A patch that mixes oily side chains with charged and polar ones poses a problem for any binder: it has to cover the nonpolar surface without stranding groups that would otherwise bond to water. The target here, a 4Fe-4S ferredoxin from the Asgard group, presents such a patch across helices, strands and loops, and its partner is a 66-residue minibinder. All structures and changes in binding described here are predicted, not measured.

Target sequence: MIREKGRLLLVGSCMMSRYPEIVEEHVKRKGGYAILQVCLEETHVNQAGFKIGSIVRYSNLEEVVALTVDGSPHCVQLHFVIEDIKRHFTPDVETDHYVVERGKVHQISPKAVKRARHLSKIQKMFDKG

Starting binder: GYYEIRVGRRRLRLSEREMRRLLSSPNRYVPNHYDRFTVTRRGDHLFVLHDGRLYRVPLRDVRYRN

Every substitution is in the binder. Each variant is made from and compared with the baseline, the best design so far.

## Position 52

Would the G52Y variant bind the target better or worse than the baseline? Better, by prediction. Binder G52, in a loop, offers only a backbone hydrogen bond to target I35. Tyrosine keeps that bond and lays its ring against target I2, L36 and I55, probably shielding nonpolar surface that glycine leaves open. Y52 joins the baseline.

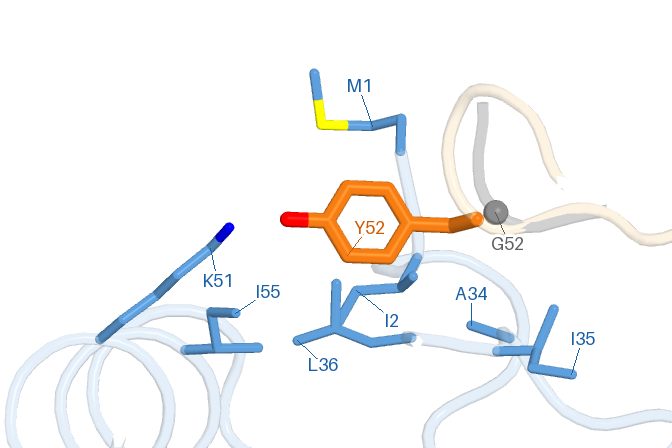
G52Y near target I2, I35, L36 and I55, with the old side chain gray, the new one orange and target residues blue. Dashes in these pictures mark polar contacts in a single prediction; the text follows the consensus of the predictions, so the two can differ.

## Positions 8 and 54

Is binding enhanced by the G8D+L54Y variant? Yes, predicted binding is enhanced. Binder loop position 8 makes no lasting contact before or after. On strand 6, L54 meets target M16, V23 and E24; tyrosine also reaches V27 and I35 and hydrogen-bonds to the P20 backbone. That makes Y54 the likelier contributor, though this pair cannot prove it. Both substitutions carry forward.

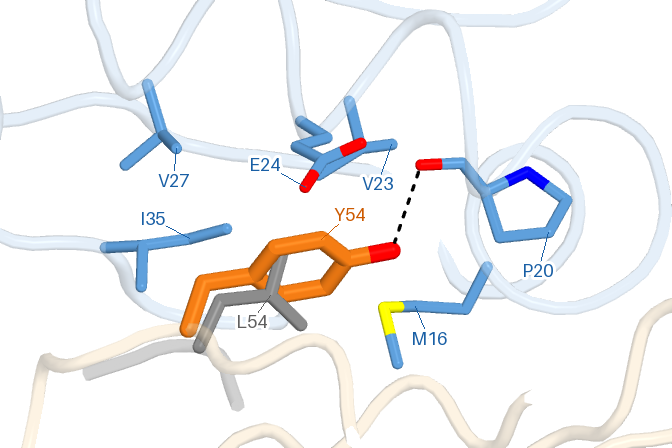
L54Y beside target M16, P20, V23, E24, V27 and I35.

## Positions 31, 52 and 54

Which tag fits the P31E+Y52G+Y54L variant: better, worse or tie? The prediction is worse. Removing both binder tyrosines gives up their contacts with target I2, L36, V27 and I35 and the bond to the P20 backbone. On strand 3, E31 replaces a proline with no lasting contact and brings negative charge near target E42. Any of these could contribute, and the baseline stays.

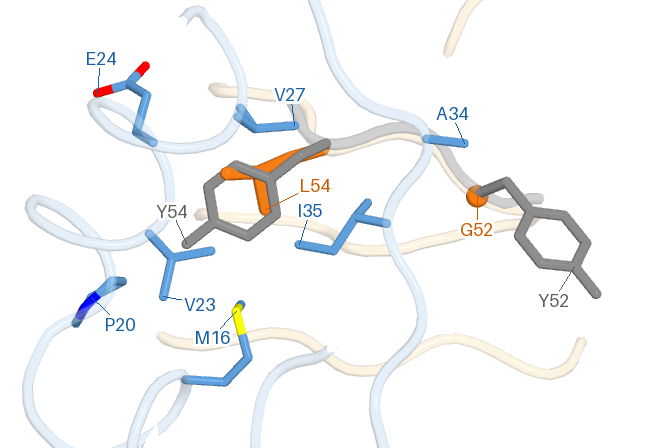
Y54L and Y52G near target M16, V23, V27 and I35.

## Position 40

Would the T40V variant bind better or worse than the baseline? It is predicted to bind better. Binder T40, on strand 4, rests against target P20, and valine touches M16 as well. Exchanging a hydroxyl for a methyl preserves the branched shape and plausibly suits these nonpolar neighbors. V40 is kept.

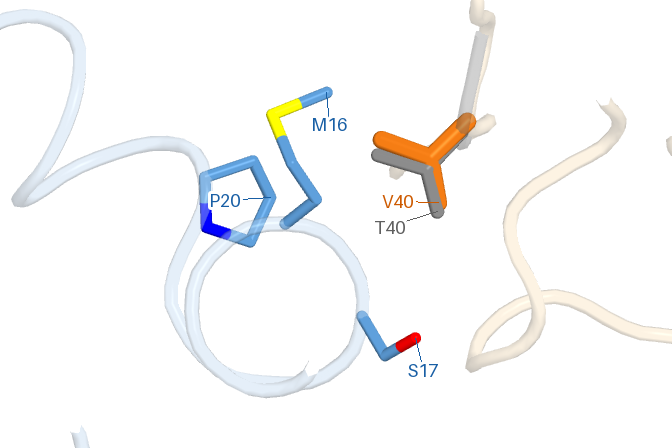
T40V beside target M16, S17 and P20.

## Position 54

Is binding enhanced by the Y54L variant? No, it is diminished in the model. Leucine retains target M16, V23 and E24 but loses V27, I35 and the bond to the P20 backbone. Binder Y29 and T38 also let go of target S13 and Q37, respectively. Tyrosine's reach seems useful in this baseline, and Y54 stays.

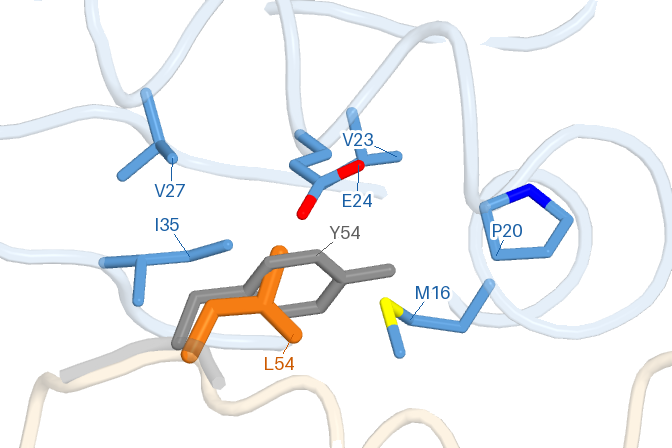
Y54L beside target M16, P20, V23, V27 and I35.

## Positions 47 and 54

Is the F47I+Y54L variant best tagged better, worse or tie? Worse, as computed. On binder strand 5, F47 spans target P20, E21 and E24, whereas isoleucine misses E21. L54 keeps the tyrosine's side-chain neighbors this time but cannot bond to the target's P20 backbone. The pair leaves the cost of each unresolved, and neither is kept.

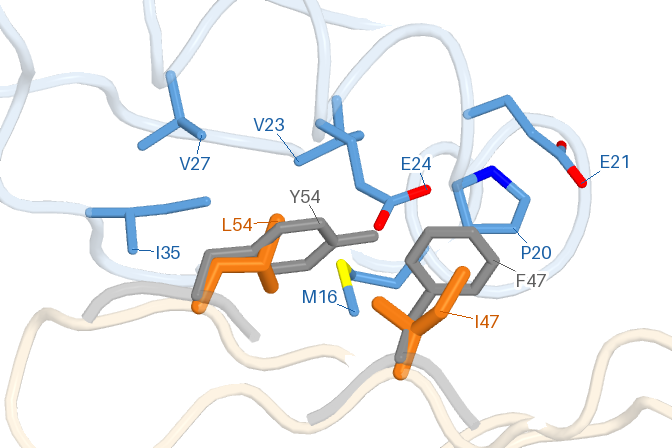
Y54L and F47I near target P20, E21, V23 and E24.

## Position 28

Would the R28Q variant bind better or worse than the baseline? Far worse, the model predicts. Binder R28, in a loop, only grazes target S17, and glutamine makes no lasting contact. Binder Y29, T38 and F47 lose contacts with target S13, Q37 and E21, respectively, hinting at a shifted fit. The local contacts do not explain so large a drop. R28 stays.

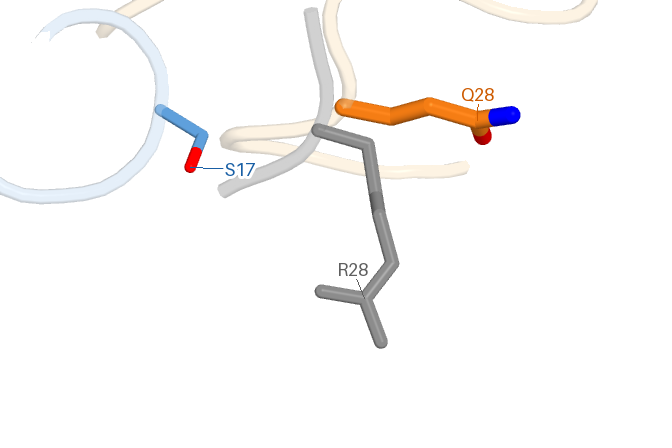
R28Q near target S17.

## Positions 47, 54 and 56

Is binding enhanced by the F47L+Y54R+R56K variant? No, predicted binding is greatly diminished, and the complex cannot be modelled reliably. The substitutions remove both binder rings from the target helix around P20 and V23 and alter R56, which forms a salt bridge with target E24. Arginine may be unwelcome beside target V23 and V27, but no single cause can be assigned. The baseline holds.

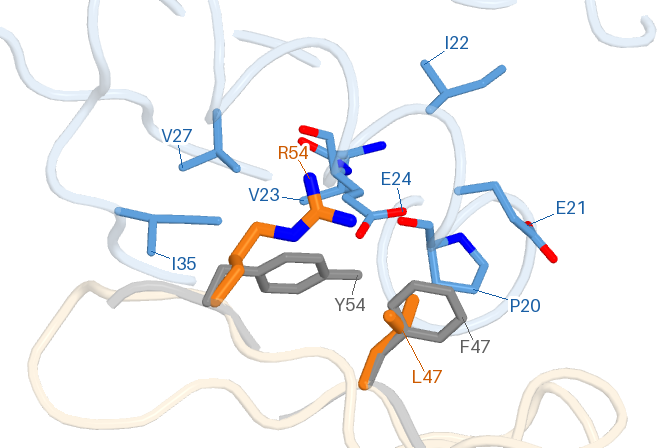
Y54R and F47L laid onto the earlier design's pose, near target P20, V23, E24 and V27.

## Positions 29 and 49

Which tag suits the Y29M+L49F variant: better, worse or tie? Worse, by a wide predicted margin, with no trustworthy binding arrangement. In the baseline, binder Y29 on strand 3 touches target S13, and L49 on strand 5 sits against M16 and I35. Methionine lacks tyrosine's ring and hydroxyl, while phenylalanine may crowd the space leucine fills. Neither is kept.

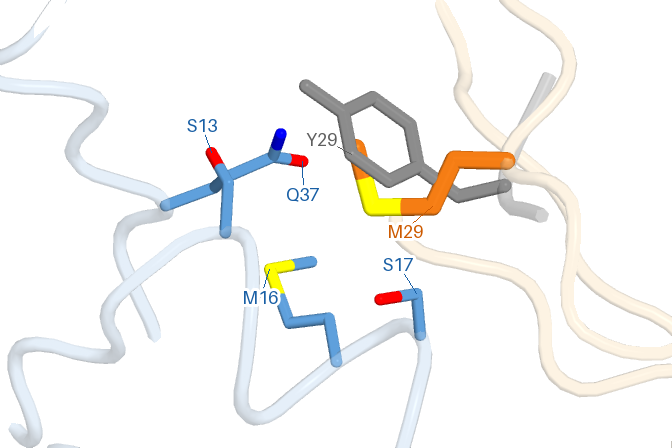
Y29M near target S13, M16, S17 and Q37.

## Position 47

Would the F47H variant bind better or worse than the baseline? It is expected to bind far worse. Histidine keeps target P20 but loses E21 and E24, and binder T38 loses its bond to target Q37. A smaller, more polar ring apparently covers the proline and the glutamates' carbon chains less well. F47 stays.

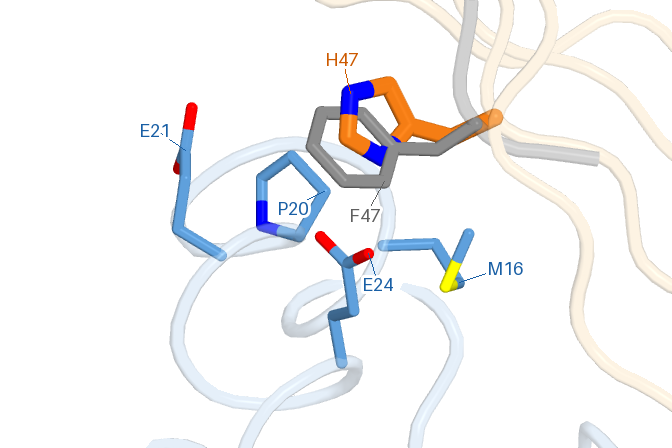
F47H beside target P20, E21 and E24.

## Position 40

Is binding enhanced by the V40M variant? No, it falls sharply in the prediction, and the binder's placement becomes uncertain. Binder V40 fits against target M16 and P20. Methionine is also nonpolar, but longer and unbranched, so space may be the limit here. V40 stays.

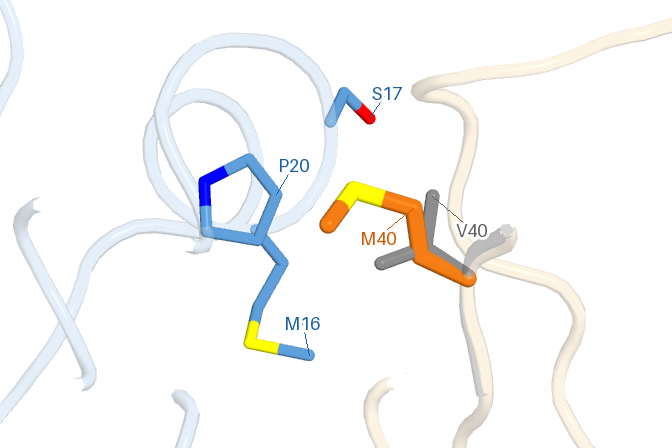
V40M laid onto the earlier design's pose, near target M16, S17 and P20.

## Positions 31 and 47

Does the P31E+F47I variant count as better, worse or a tie? The computed result is far worse. Binder E31 gains a hydrogen bond to target Q37, though it sits near the similarly charged E42. I47 abandons target P20, E21 and E24 and merely brushes M16. Binder Y54 also loses target M16 and its bond to P20, suggesting a wider disturbance. The baseline is unchanged.

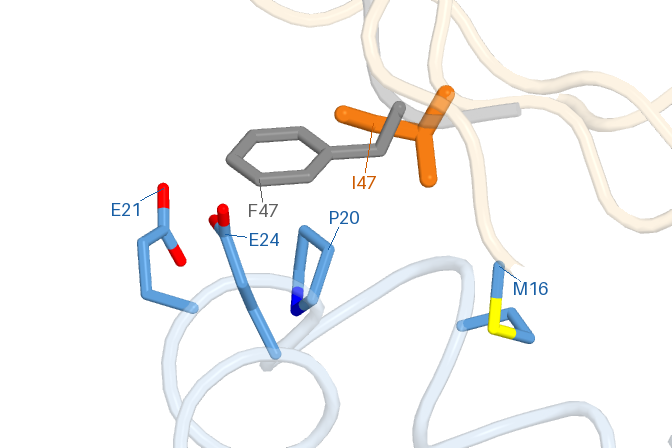
F47I near target M16, P20, E21 and E24.

## Position 47

Would the F47I variant bind better or worse than the baseline? Far worse, by prediction. Isoleucine touches target M16 and P20 but leaves E21 and E24. Binder Y54 gains a bond to target E24, but binder T38, V40 and R42 lose their holds on target Q37, P20 and the R18 backbone. This substitution alone is enough for the drop, suggesting that the flat ring helps seat its neighbors. F47 stays.

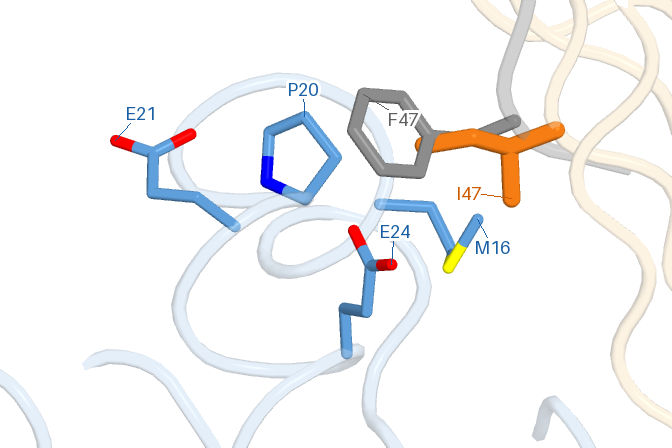
F47I beside target M16, P20, E21 and E24.

## Position 54

Is binding enhanced by the Y54I variant? No, modelled binding is much diminished. Isoleucine still meets target M16, V23, E24 and V27 but loses I35 and the bond to the P20 backbone. Leucine loses similar contacts at a smaller cost, so isoleucine's branching next to the backbone may fit poorly. Y54 stays.

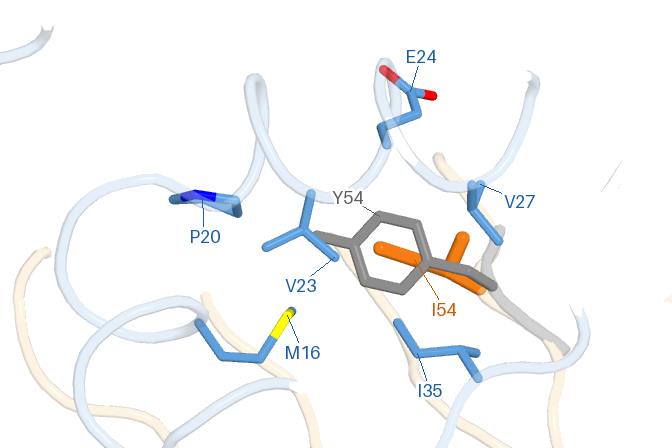
Y54I beside target M16, P20, V23, V27 and I35.

## Positions 28, 31 and 54

Which tag fits the R28G+P31E+Y54L variant: better, worse or tie? The prediction is better. Binder G28 makes no lasting contact, and L54 touches only target V23, E24 and V27. However, binder E31 hydrogen-bonds to target S13 and Q37 despite nearby E42, while binder Y29 trades S13 for M16, S17 and a bond to Q37.

Y54L alone and the earlier P31E combinations all fare worse, so context matters. Glycine may let strand 3 settle differently, but its effect is never isolated. All three substitutions carry forward.

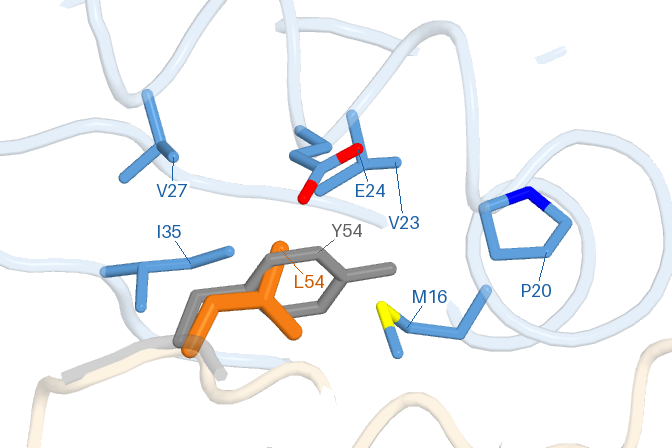
Y54L beside target V23, E24 and V27.

## Position 40

Would the V40T variant bind better or worse than the baseline? Neither; the prediction is about the same. Threonine keeps target P20 and replaces nonpolar contact with M16 by a hydrogen bond to its backbone, while binder E31 loses its bond to target S13. These changes may balance, so valine's earlier advantage seems to depend on its surroundings. V40 stays.

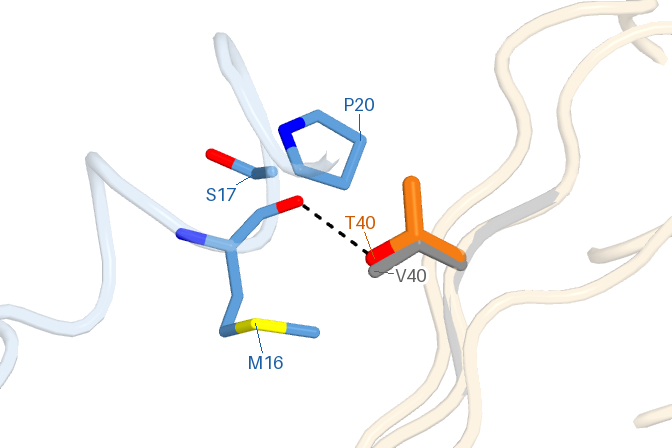
V40T beside target M16, S17 and P20.

## Positions 31, 42 and 49

Is binding enhanced by the E31A+R42Y+L49R variant? No, it is predicted to be greatly diminished, and no dependable model of the complex emerges. Alanine cannot make binder E31's side-chain bonds. Tyrosine removes binder R42, on strand 4, which pairs with target E21 and bonds to the S17 and R18 backbone. L49R puts charge where leucine meets target M16 and I35. Each could hurt, and none is kept.

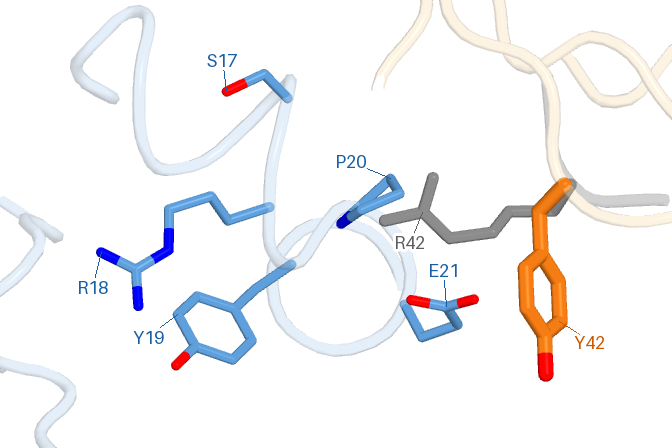
R42Y laid onto the earlier design's pose, near target S17, R18, P20 and E21.

## Position 29

Is the Y29Q variant best tagged better, worse or tie? Worse, in the model. Binder Y29 lies against target M16 and S17 and bonds to Q37, whereas glutamine only skims S13, S17 and Q37. Binder E31 and T38 also lose their bonds to target S13 and Q37, respectively. The ring probably supports this polar network in a way a flexible amide cannot. Y29 stays.

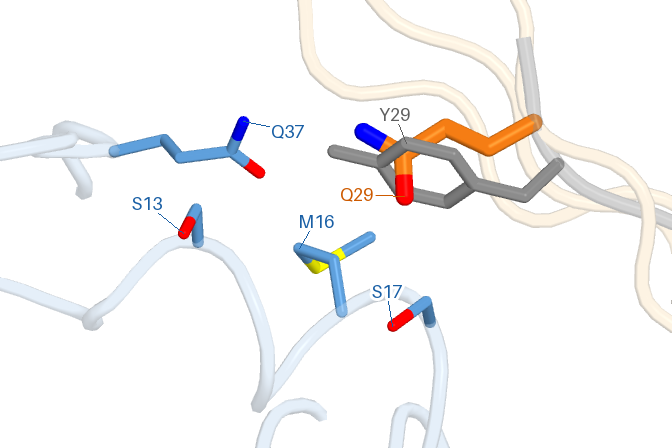
Y29Q near target S13, M16, S17 and Q37.

## Positions 31 and 42

Would the E31Q+R42K variant bind better or worse than the baseline? It is predicted to bind worse. Glutamine removes the like-charge pairing with target E42 but loses the bonds to S13 and Q37. Lysine still touches target P20 and E21, without the salt bridge or backbone bonds. Hydrogen-bond geometry may matter more than charge alone, though the two effects are not separated. Neither is kept.

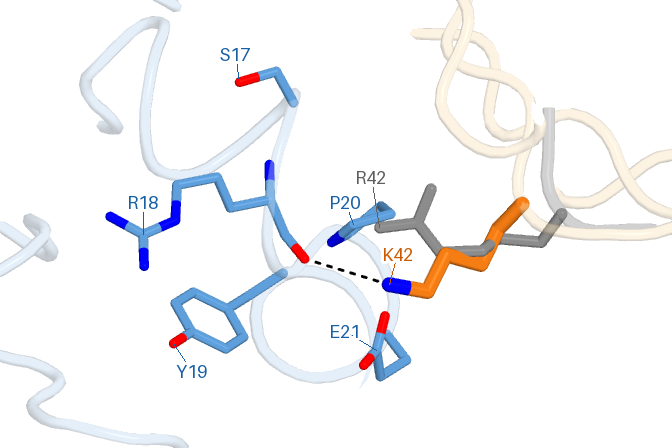
R42K beside target S17, R18, P20 and E21.

## The resulting design

The overall best design is the R28G+P31E+Y54L variant, which differs from the start by G8D+R28G+P31E+T40V+G52Y. It is predicted to bind far better than the starting binder, with a confidently modelled interface.

Final binder: GYYEIRVDRRRLRLSEREMRRLLSSPNGYVENHYDRFTVVRRGDHLFVLHDYRLYRVPLRDVRYRN

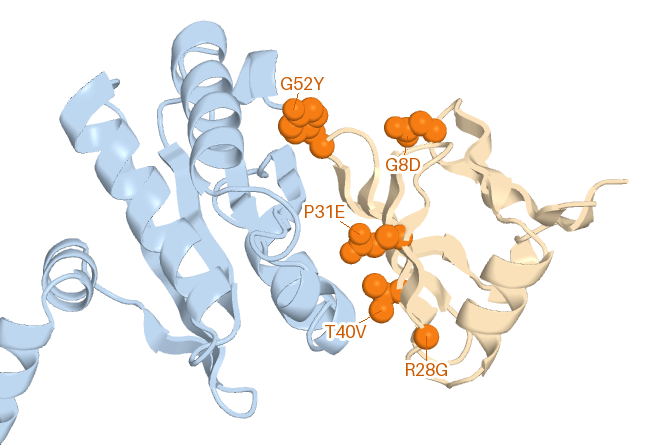
The whole final complex, with the target pale blue, the binder pale orange and side chains that differ from the start as orange spheres.

The predictions favor nonpolar cover shaped to each spot. That means binder F47 over target P20, E21 and E24, binder Y52 against target I2, L36 and I55, and a small branched residue at binder position 40. Binder L49, replaced only in combinations, covers target M16 and I35. At binder position 54, beside target V23 and V27, tyrosine beats leucine in a direct comparison, yet leucine serves alongside G28 and E31.

Around this core, the models favor well-placed polar groups: binder Y29, E31 and T38 bonding to target Q37, binder R42 holding target E21 and the nearby backbone, and binder R56 pairing with target E24. They disfavor histidine or isoleucine at binder position 47, methionine at 40, isoleucine at 54, and glutamine at 28 or 29. Arginine at 49 or 54 also looks risky, though it appears only alongside other substitutions.